# Swapping side chains on a nanobody against holo-[acyl-carrier-protein] synthase

The target is bacterial holo-[acyl-carrier-protein] synthase: MICGVGIDLVDVERMERLLERWGERAVARLFTPSEIRHCRGKVNRAECFAARFAAKEALAKALGHGWCEHFRWLDVEVVTDRAGKPSFVISGITRELVLQKRVFLSMTHIKSHSAAIVVTEEC

The starting nanobody is: QVQLQESGGGLVQAGGSLRLSCAASGNIFSAYIAGWYRQAPGKEREFVAGIIYTATIYADSVKGRFTISRDNAKNTVYLQMNSLKPEDTAVYYCAAIFFSPGADYWGQGTQVTVSS

Predicted complex (target, then binder):
């Protein structure tokens, strides 16, 4: 049974400004090393990072949970398979919020915005 | 509408200290990034210090001398500036950056002048 839905949009230009203004150290507060490596190889890095940011926010909305010591930004990683299909790897104490759930992720972008939707389903 | 108001600027001798405050009229701390920028005469605005969630970040030129902090109960961000140099003379701006919905907010600025 579906128990949550979250959607989020991220302005790509704002993500570009974050990447320019704050540098790699700031980026490491928002994205895992694997996410950074993946997005660094993209032609439009800002779209890639914006999509991952949107995905993490959409997850929070789908769970109805704020980021805190028990729901941690860096415990949530967006991964893609060989076909480019995105999903989450959720670790640490944050994983306890999703233990009894299936979590589905889709992402897309246009030049100006990246978007993500998350659906949660109870098992 | 979030409004940001800086205070604590002024004139200080080299080696001295000042503490800047940024008070917000809205919930600044739902912002993903809150921090301080500065602009010296004839130069572009440059990053000084920021907070992203619980992490702090400093420009290399101020690392070890400046400390950013926040008090969520007072909806206020602080910049403690120690060992001030004439090169630190600038208008200091508080900023809050939101990604969803996308908005940037800036304060009006507070002048910091460091005499030799």
């Amino acid at each position: 049974m579906i128990c949550g839905v979250g959607i989020d949009l991220v302005d790509v230009e704002r993500m570009e400004r974050l990447l320019e203004r704050w540098g790699e150290r700031a980026v490491a507060r928002l994205f895992t090393p694997s996410e950074i490596r993946h997005c660094r190889g993209k032609v439009n890095r800002a779209e890639c990072f914006a999509a991952r940011f949107a995905a993490k926010e959409a997850l929070a909305k789908a769970l109805g949970h704020g980021w805190c010591e028990h729901f941690r930004w860096l415990d949530v990683e967006v991964v893609t398979d060989r076909a480019g299909k995105p999903s989450f790897v959720i670790s640490g104490i944050t994983r306890e919020l999703v233990l009894q759930k299936r979590v589905f992720l889709s992402m897309t972008h246009i030049k100006s915005h990246s978007a993500a939707i998350v659906v949660t389903e109870e098992c | 509408q979030v409004q940001l108001q800086e205070s604590g600027g002024g004139l200080v001798q080299a080696g001295g200290s000042l503490r800047l405050s940024c008070a917000a009229s809205g919930n600044i701390f739902s912002a993903y990034i809150a921090g301080w920028y500065r602009q010296a005469p004839g130069k572009e605005r440059e990053f000084v210090a920021g907070i992203i969630y619980t992490a702090t970040i400093y420009a290399d030129s101020v690392k070890g001398r400046f400390t950013i902090s926040r008090d969520n109960a007072k909806n206020t961000v602080y910049l403690q500036m120690n060992s001030l140099k004439p090169e630190d003379t600038a208008v200091y701006y508080c900023a809050a950056i939101f990604f969803s919905p996308g908005a940037d907010y800036w304060g009006q600025g507070t002048q910091v002048t460091v005499s030799s």

All structures and outcomes here are computed predictions, untested by experiment.

## Mutant 1

How does S100->E + D104->Y look for binding?

Result: Poor; predicted binding deteriorates. In the parent, here the starting nanobody, CDR3's S100 hydrogen-bonds to target D8 and the L9 backbone, while D104 forms salt bridges with target R14 and R17. The mutant cannot be placed reliably. Glutamate may repel D8, and tyrosine lacks the charge to pair with the arginines.

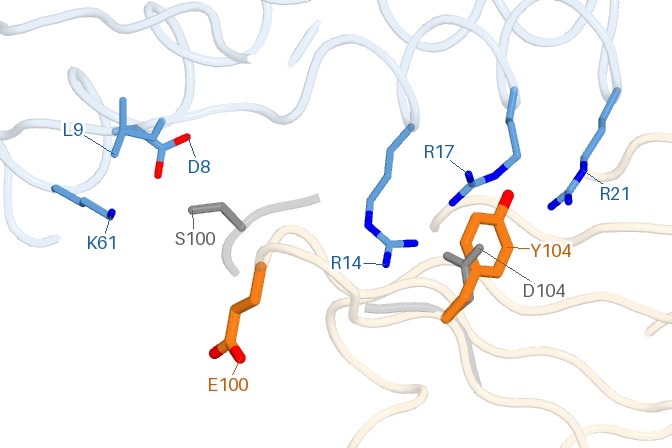
S100->E + D104->Y laid onto the parent's pose near target D8, L9, R14 and R17, with old side chains gray, new ones orange and target residues blue. Only one of the repeated predictions is pictured each time, with dashes for its possible hydrogen bonds; a bond that most other predictions lack is treated as absent in the text.

## Mutant 2

What does G50->F + Y53->K do to the strength of the complex?

Result: Weakens it, as modelled. In the parent's CDR2, G50 grazes target W22, and Y53 rests against target L30 and W73. No dependable pose emerges for the mutant; phenylalanine may crowd the interface, or lysine may suit the nonpolar patch poorly.

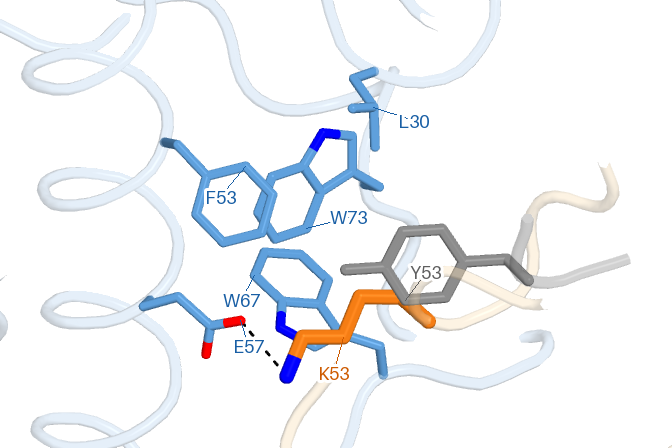
Y53->K beside target L30, W67 and W73.

## Mutant 3

Does A34->L + Y53->N retain, exceed or fall short of the parent's binding?

Result: It is predicted to retain it, and the parent stays. Binder position 34 loses a faint contact with target W22, while N53 keeps target W73 and trades L30 for W67. Elsewhere, binder D60 gains a salt bridge with target R25 and binder F99 leaves target V10, so gains and losses may cancel.

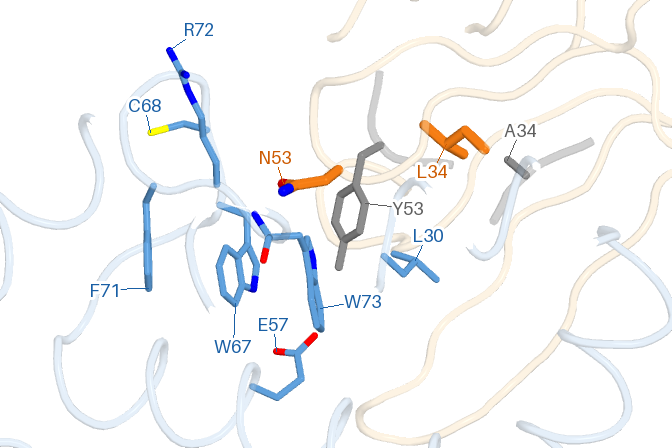
A34->L + Y53->N with target L30, W67 and W73.

## Mutant 4

Is binding to the target enhanced by I52->L + F99->L?

Result: Yes, predicted binding is enhanced, and this becomes the parent. In CDR2, L52 keeps target W22 but gives up A26 and L30. In CDR3, L99 keeps target R14, M15 and F53 but gives up V10 and L18. Lost contacts do not explain a gain, though either leucine might fit more comfortably.

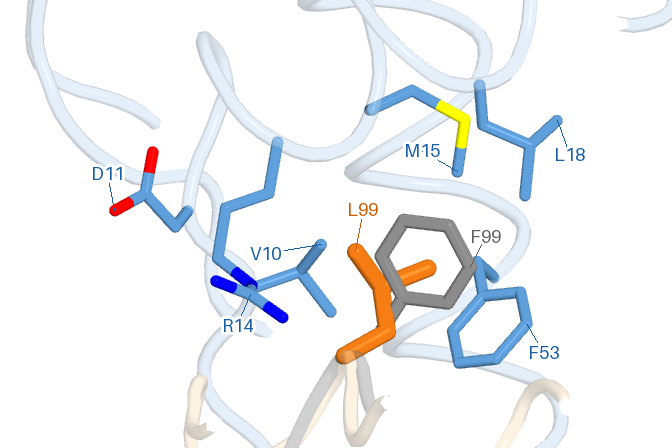
F99->L among target R14, M15, L18 and F53.

## Mutant 5

Is L52->I + G102->W a gain-of-affinity pair?

Result: No, it reduces predicted affinity. The parent's L52 lies against target W22, and its G102 skims target R14; the mutant's placement is uncertain. Since the starting design accommodates I52, suspicion falls on the bulky tryptophan in CDR3, although it is not tested alone.

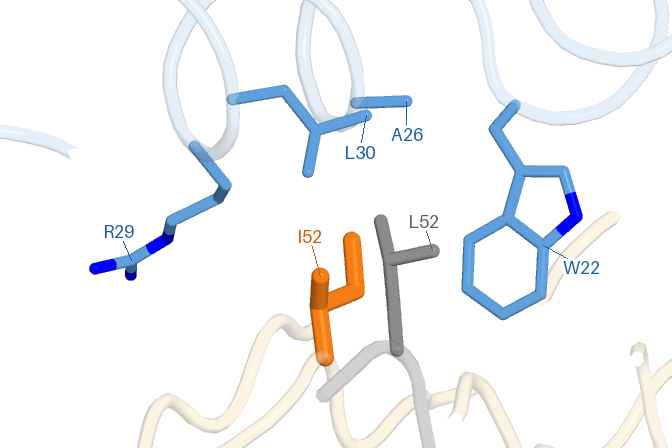
L52->I near target W22, A26 and L30.

## Mutant 6

How does S100->T + D104->Y look for binding?

Result: Very poor; computed binding deteriorates sharply. The swaps alter the parent's hydrogen-bond partner for target D8 and its salt-bridge partner for target R14, and no convincing pose remains. Threonine keeps a hydroxyl, so its extra methyl or the missing charge at 104 could be responsible.

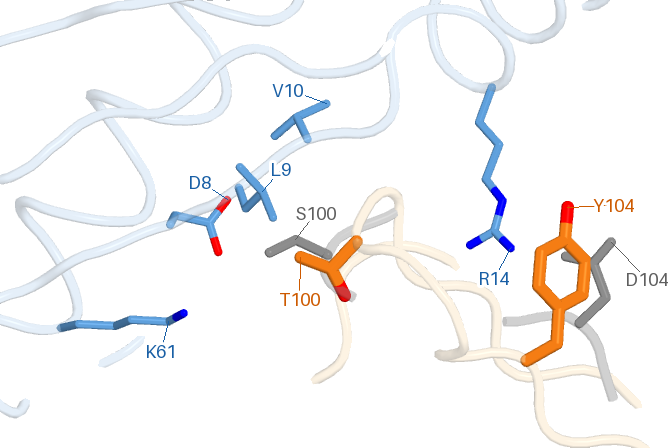
S100->T + D104->Y with target D8 and R14.

## Mutant 7

What does I33->P do to the strength of the complex?

Result: It is expected to weaken it. In the parent, CDR1's I33 leans on target W22, whereas the mutant finds no trustworthy pose. Proline offers the ring less nonpolar surface and removes a backbone NH, possibly distorting the loop's base.

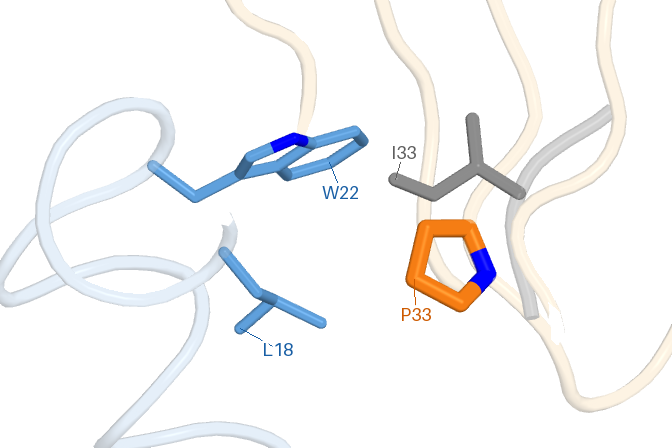
I33->P beside target L18 and W22.

## Mutant 8

Does T54->D retain, exceed or fall short of the parent's binding?

Result: Exceeds it in the prediction, and the swap is carried forward. CDR2's T54 has no lasting target contact, but D54 lies against target R29 and forms a salt bridge with it. That charge pairing probably drives the gain. Meanwhile, binder L99 picks up target L18, and binder Y37 leaves target R21.

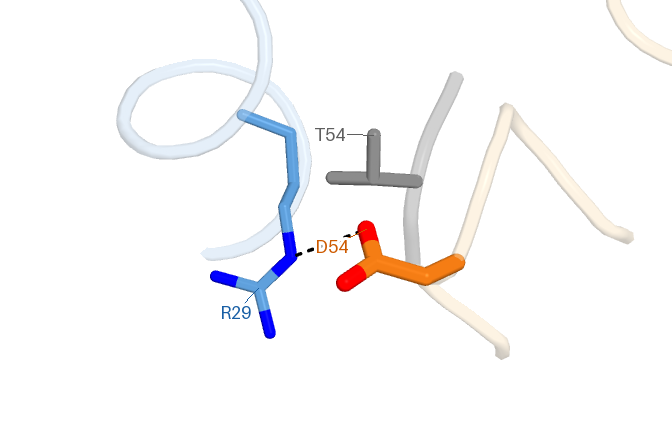
T54->D beside target R29, with the old binder laid onto the new pose.

## Mutant 9

Is binding to the target enhanced by A31->R + A55->F?

Result: No, modelled binding is diminished. CDR1's A31 touches target W73 and hydrogen-bonds through its backbone to target E57; arginine holds neither, despite a charge complementary to E57. In CDR2, F55 keeps target W22 but exchanges R29 for A26. New CDR3 contacts with target L9, D11 and H113 apparently do not compensate.

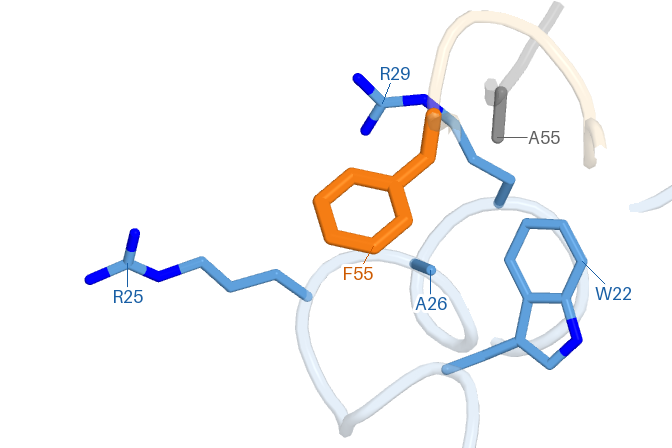
A55->F near target W22, A26 and R29.

## Mutant 10

Is A31->K a gain-of-affinity swap?

Result: No, predicted affinity drops. Lysine only brushes target E57 and W67, losing alanine's backbone hydrogen bond and its contact with target W73. As in the arginine mutant, binder A103 also loses a backbone bond to target R14. A long, positively charged side chain seems ill suited to position 31.

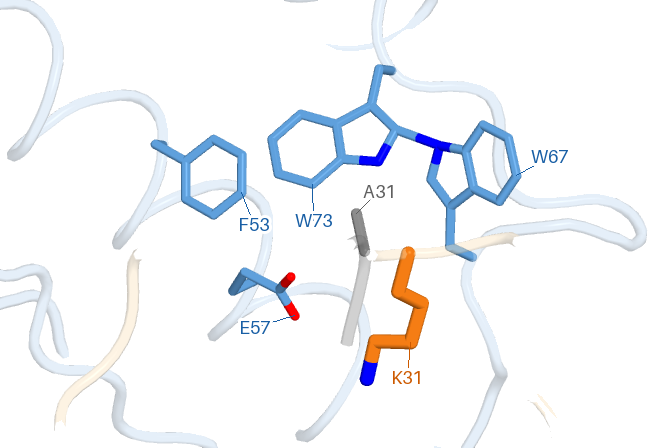
A31->K among target E57, W67 and W73.

## Mutant 11

How does Y53->I + P101->A look for binding?

Result: Very promising; predicted binding improves greatly, making this the new parent. Binder I53 sits against target R29 and W73, giving up tyrosine's W67 contact and hydrogen bond to W73. Where P101 has no stable contact, A101 forms a backbone-to-backbone hydrogen bond with target L9, plausibly because alanine has the NH that proline lacks. Binder L99 adds a similar bond to target D11, and binder F29 reaches target G64. Neither swap can be credited alone.

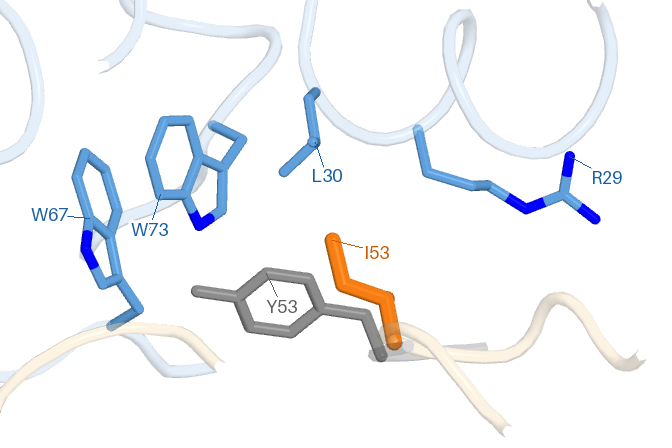
Y53->I with target R29, W67 and W73.

## Mutant 12

What does I53->T + S100->G do to the strength of the complex?

Result: Weakens it greatly, as computed. The smaller, more polar T53 hardly reaches target R29 and W73, and G100 has no hydroxyl for target D8. Glycine may also loosen CDR3. The losses extend to CDR1, which lets go of target G64 and the backbone bond to E57.

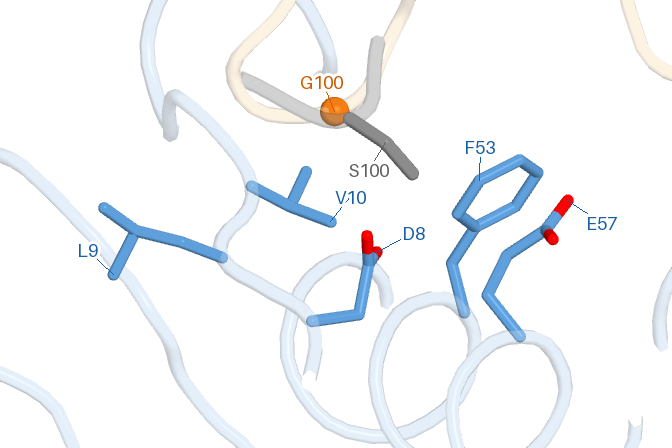
S100->G near target D8, L9 and V10.

## Mutant 13

Does I97->L + F98->E retain, exceed or fall short of the parent's binding?

Result: It is predicted to fall short. Both CDR3 positions only graze target R14, before and after, so their contacts offer no explanation. Binder F29 and A31 lose their holds on target G64 and E57, hinting at an indirect effect on loop shape.

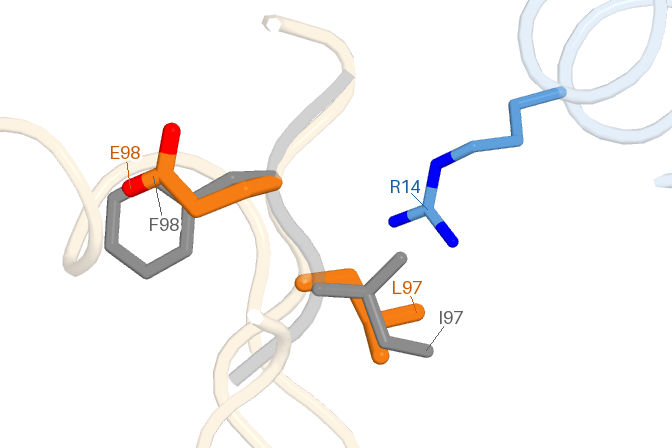
I97->L + F98->E with target R14.

## Mutant 14

Is binding to the target enhanced by A31->L + D54->N?

Result: No, predicted binding is essentially unaltered, and neither swap is kept. Binder L31 preserves the contacts with target E57 and W73 and adds target F53, suggesting room for a larger nonpolar group. Binder N54 replaces the salt bridge to target R29 with a hydrogen bond. The two effects may offset each other.

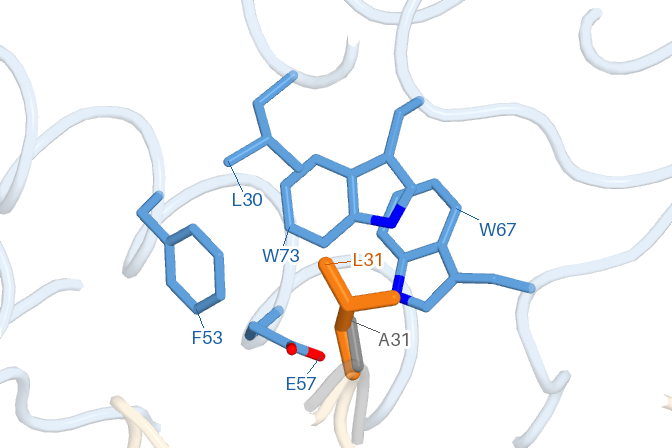
A31->L among target F53, E57 and W73.

## Mutant 15

Is A101->K + D104->Y a gain-of-affinity pair?

Result: No, it lowers computed affinity. Binder K101 loses the backbone bond to target L9, and Y104 meets target R14 without a salt bridge. Binder L99 also parts from target D11 and M15, so CDR3 appears to slacken at several points.

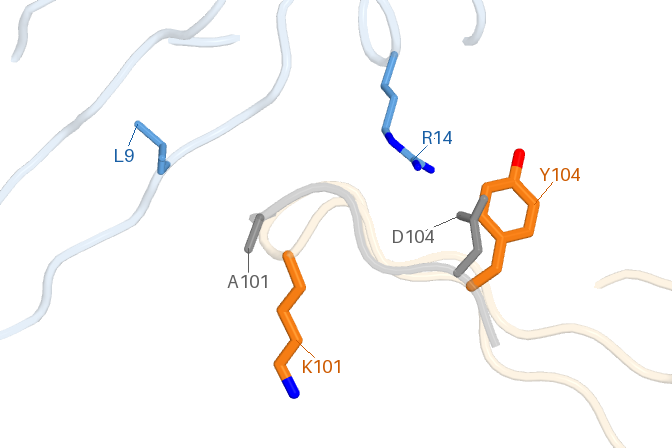
A101->K + D104->Y beside target L9 and R14.

## Mutant 16

How does G50->D + A55->D look for binding?

Result: Poor; modelled binding deteriorates. Binder D50 gains a salt bridge with target R21, and D55 gains bridges with target R25 and R29 while losing alanine's contact with A26. Binder D54 no longer packs against R29. Stripping water from carboxylates beside target W22, or clustering negative charges, may cost more than the bridges return.

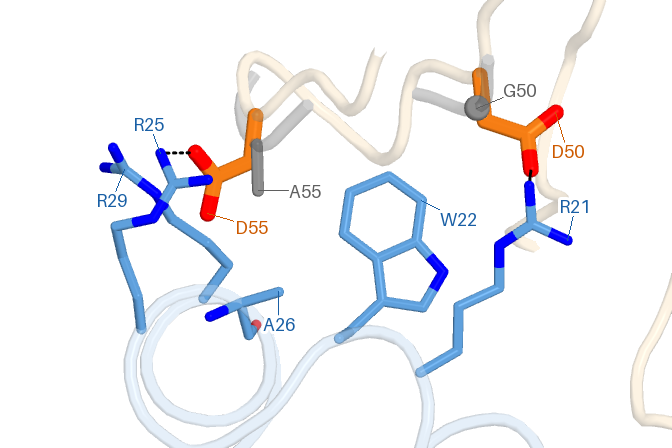
G50->D + A55->D with target R21, W22, R25 and R29.

## Mutant 17

What does L99->K do to the strength of the complex?

Result: It is predicted to weaken it severely. Binder L99 nestles among target R14, M15, L18 and F53 and bonds to the D11 backbone. Lysine keeps only a glancing contact with R14, the pose shifts, and CDR1 loses contacts too. A positive charge is probably unwelcome in this largely nonpolar pocket edged by arginine.

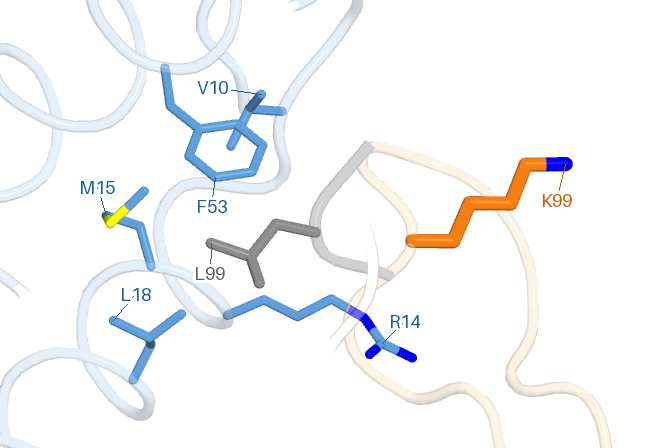
L99->K among target R14, M15, L18 and F53.

## Which design comes out best?

Mutant 11, carrying I52->L + Y53->I + T54->D + F99->L + P101->A, has a confidently modelled interface and is predicted to bind far better than the start.

Its sequence is: QVQLQESGGGLVQAGGSLRLSCAASGNIFSAYIAGWYRQAPGKEREFVAGILIDATIYADSVKGRFTISRDNAKNTVYLQMNSLKPEDTAVYYCAAIFLSAGADYWGQGTQVTVSS

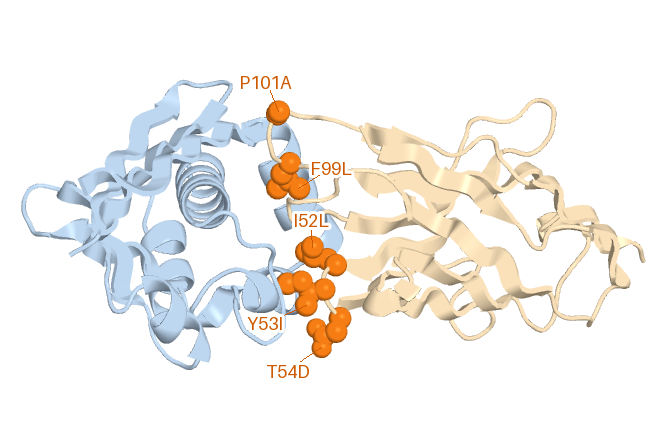
The final complex, with the target pale blue, the binder pale orange and side chains that differ from the start as orange spheres.

## What does this target want from a binder?

In CDR3, the predictions favor leucine at 99 for the pocket around target M15 and F53, serine at 100 for target D8, alanine at 101 for backbone pairing with target L9, and aspartate at 104 for target R14.

In CDR1 and CDR2, they favor nonpolar side chains at 33, 52 and 55 around target W22, and at 31 and 53 against target W73, with aspartate at 54 facing target R29.

They disfavor lysine at 31 or 99 and proline at 33. Paired swaps argue, less directly, against replacing binder G50, S100 or D104, or putting tryptophan at 102. Extra salt bridges alone do not ensure better predicted binding.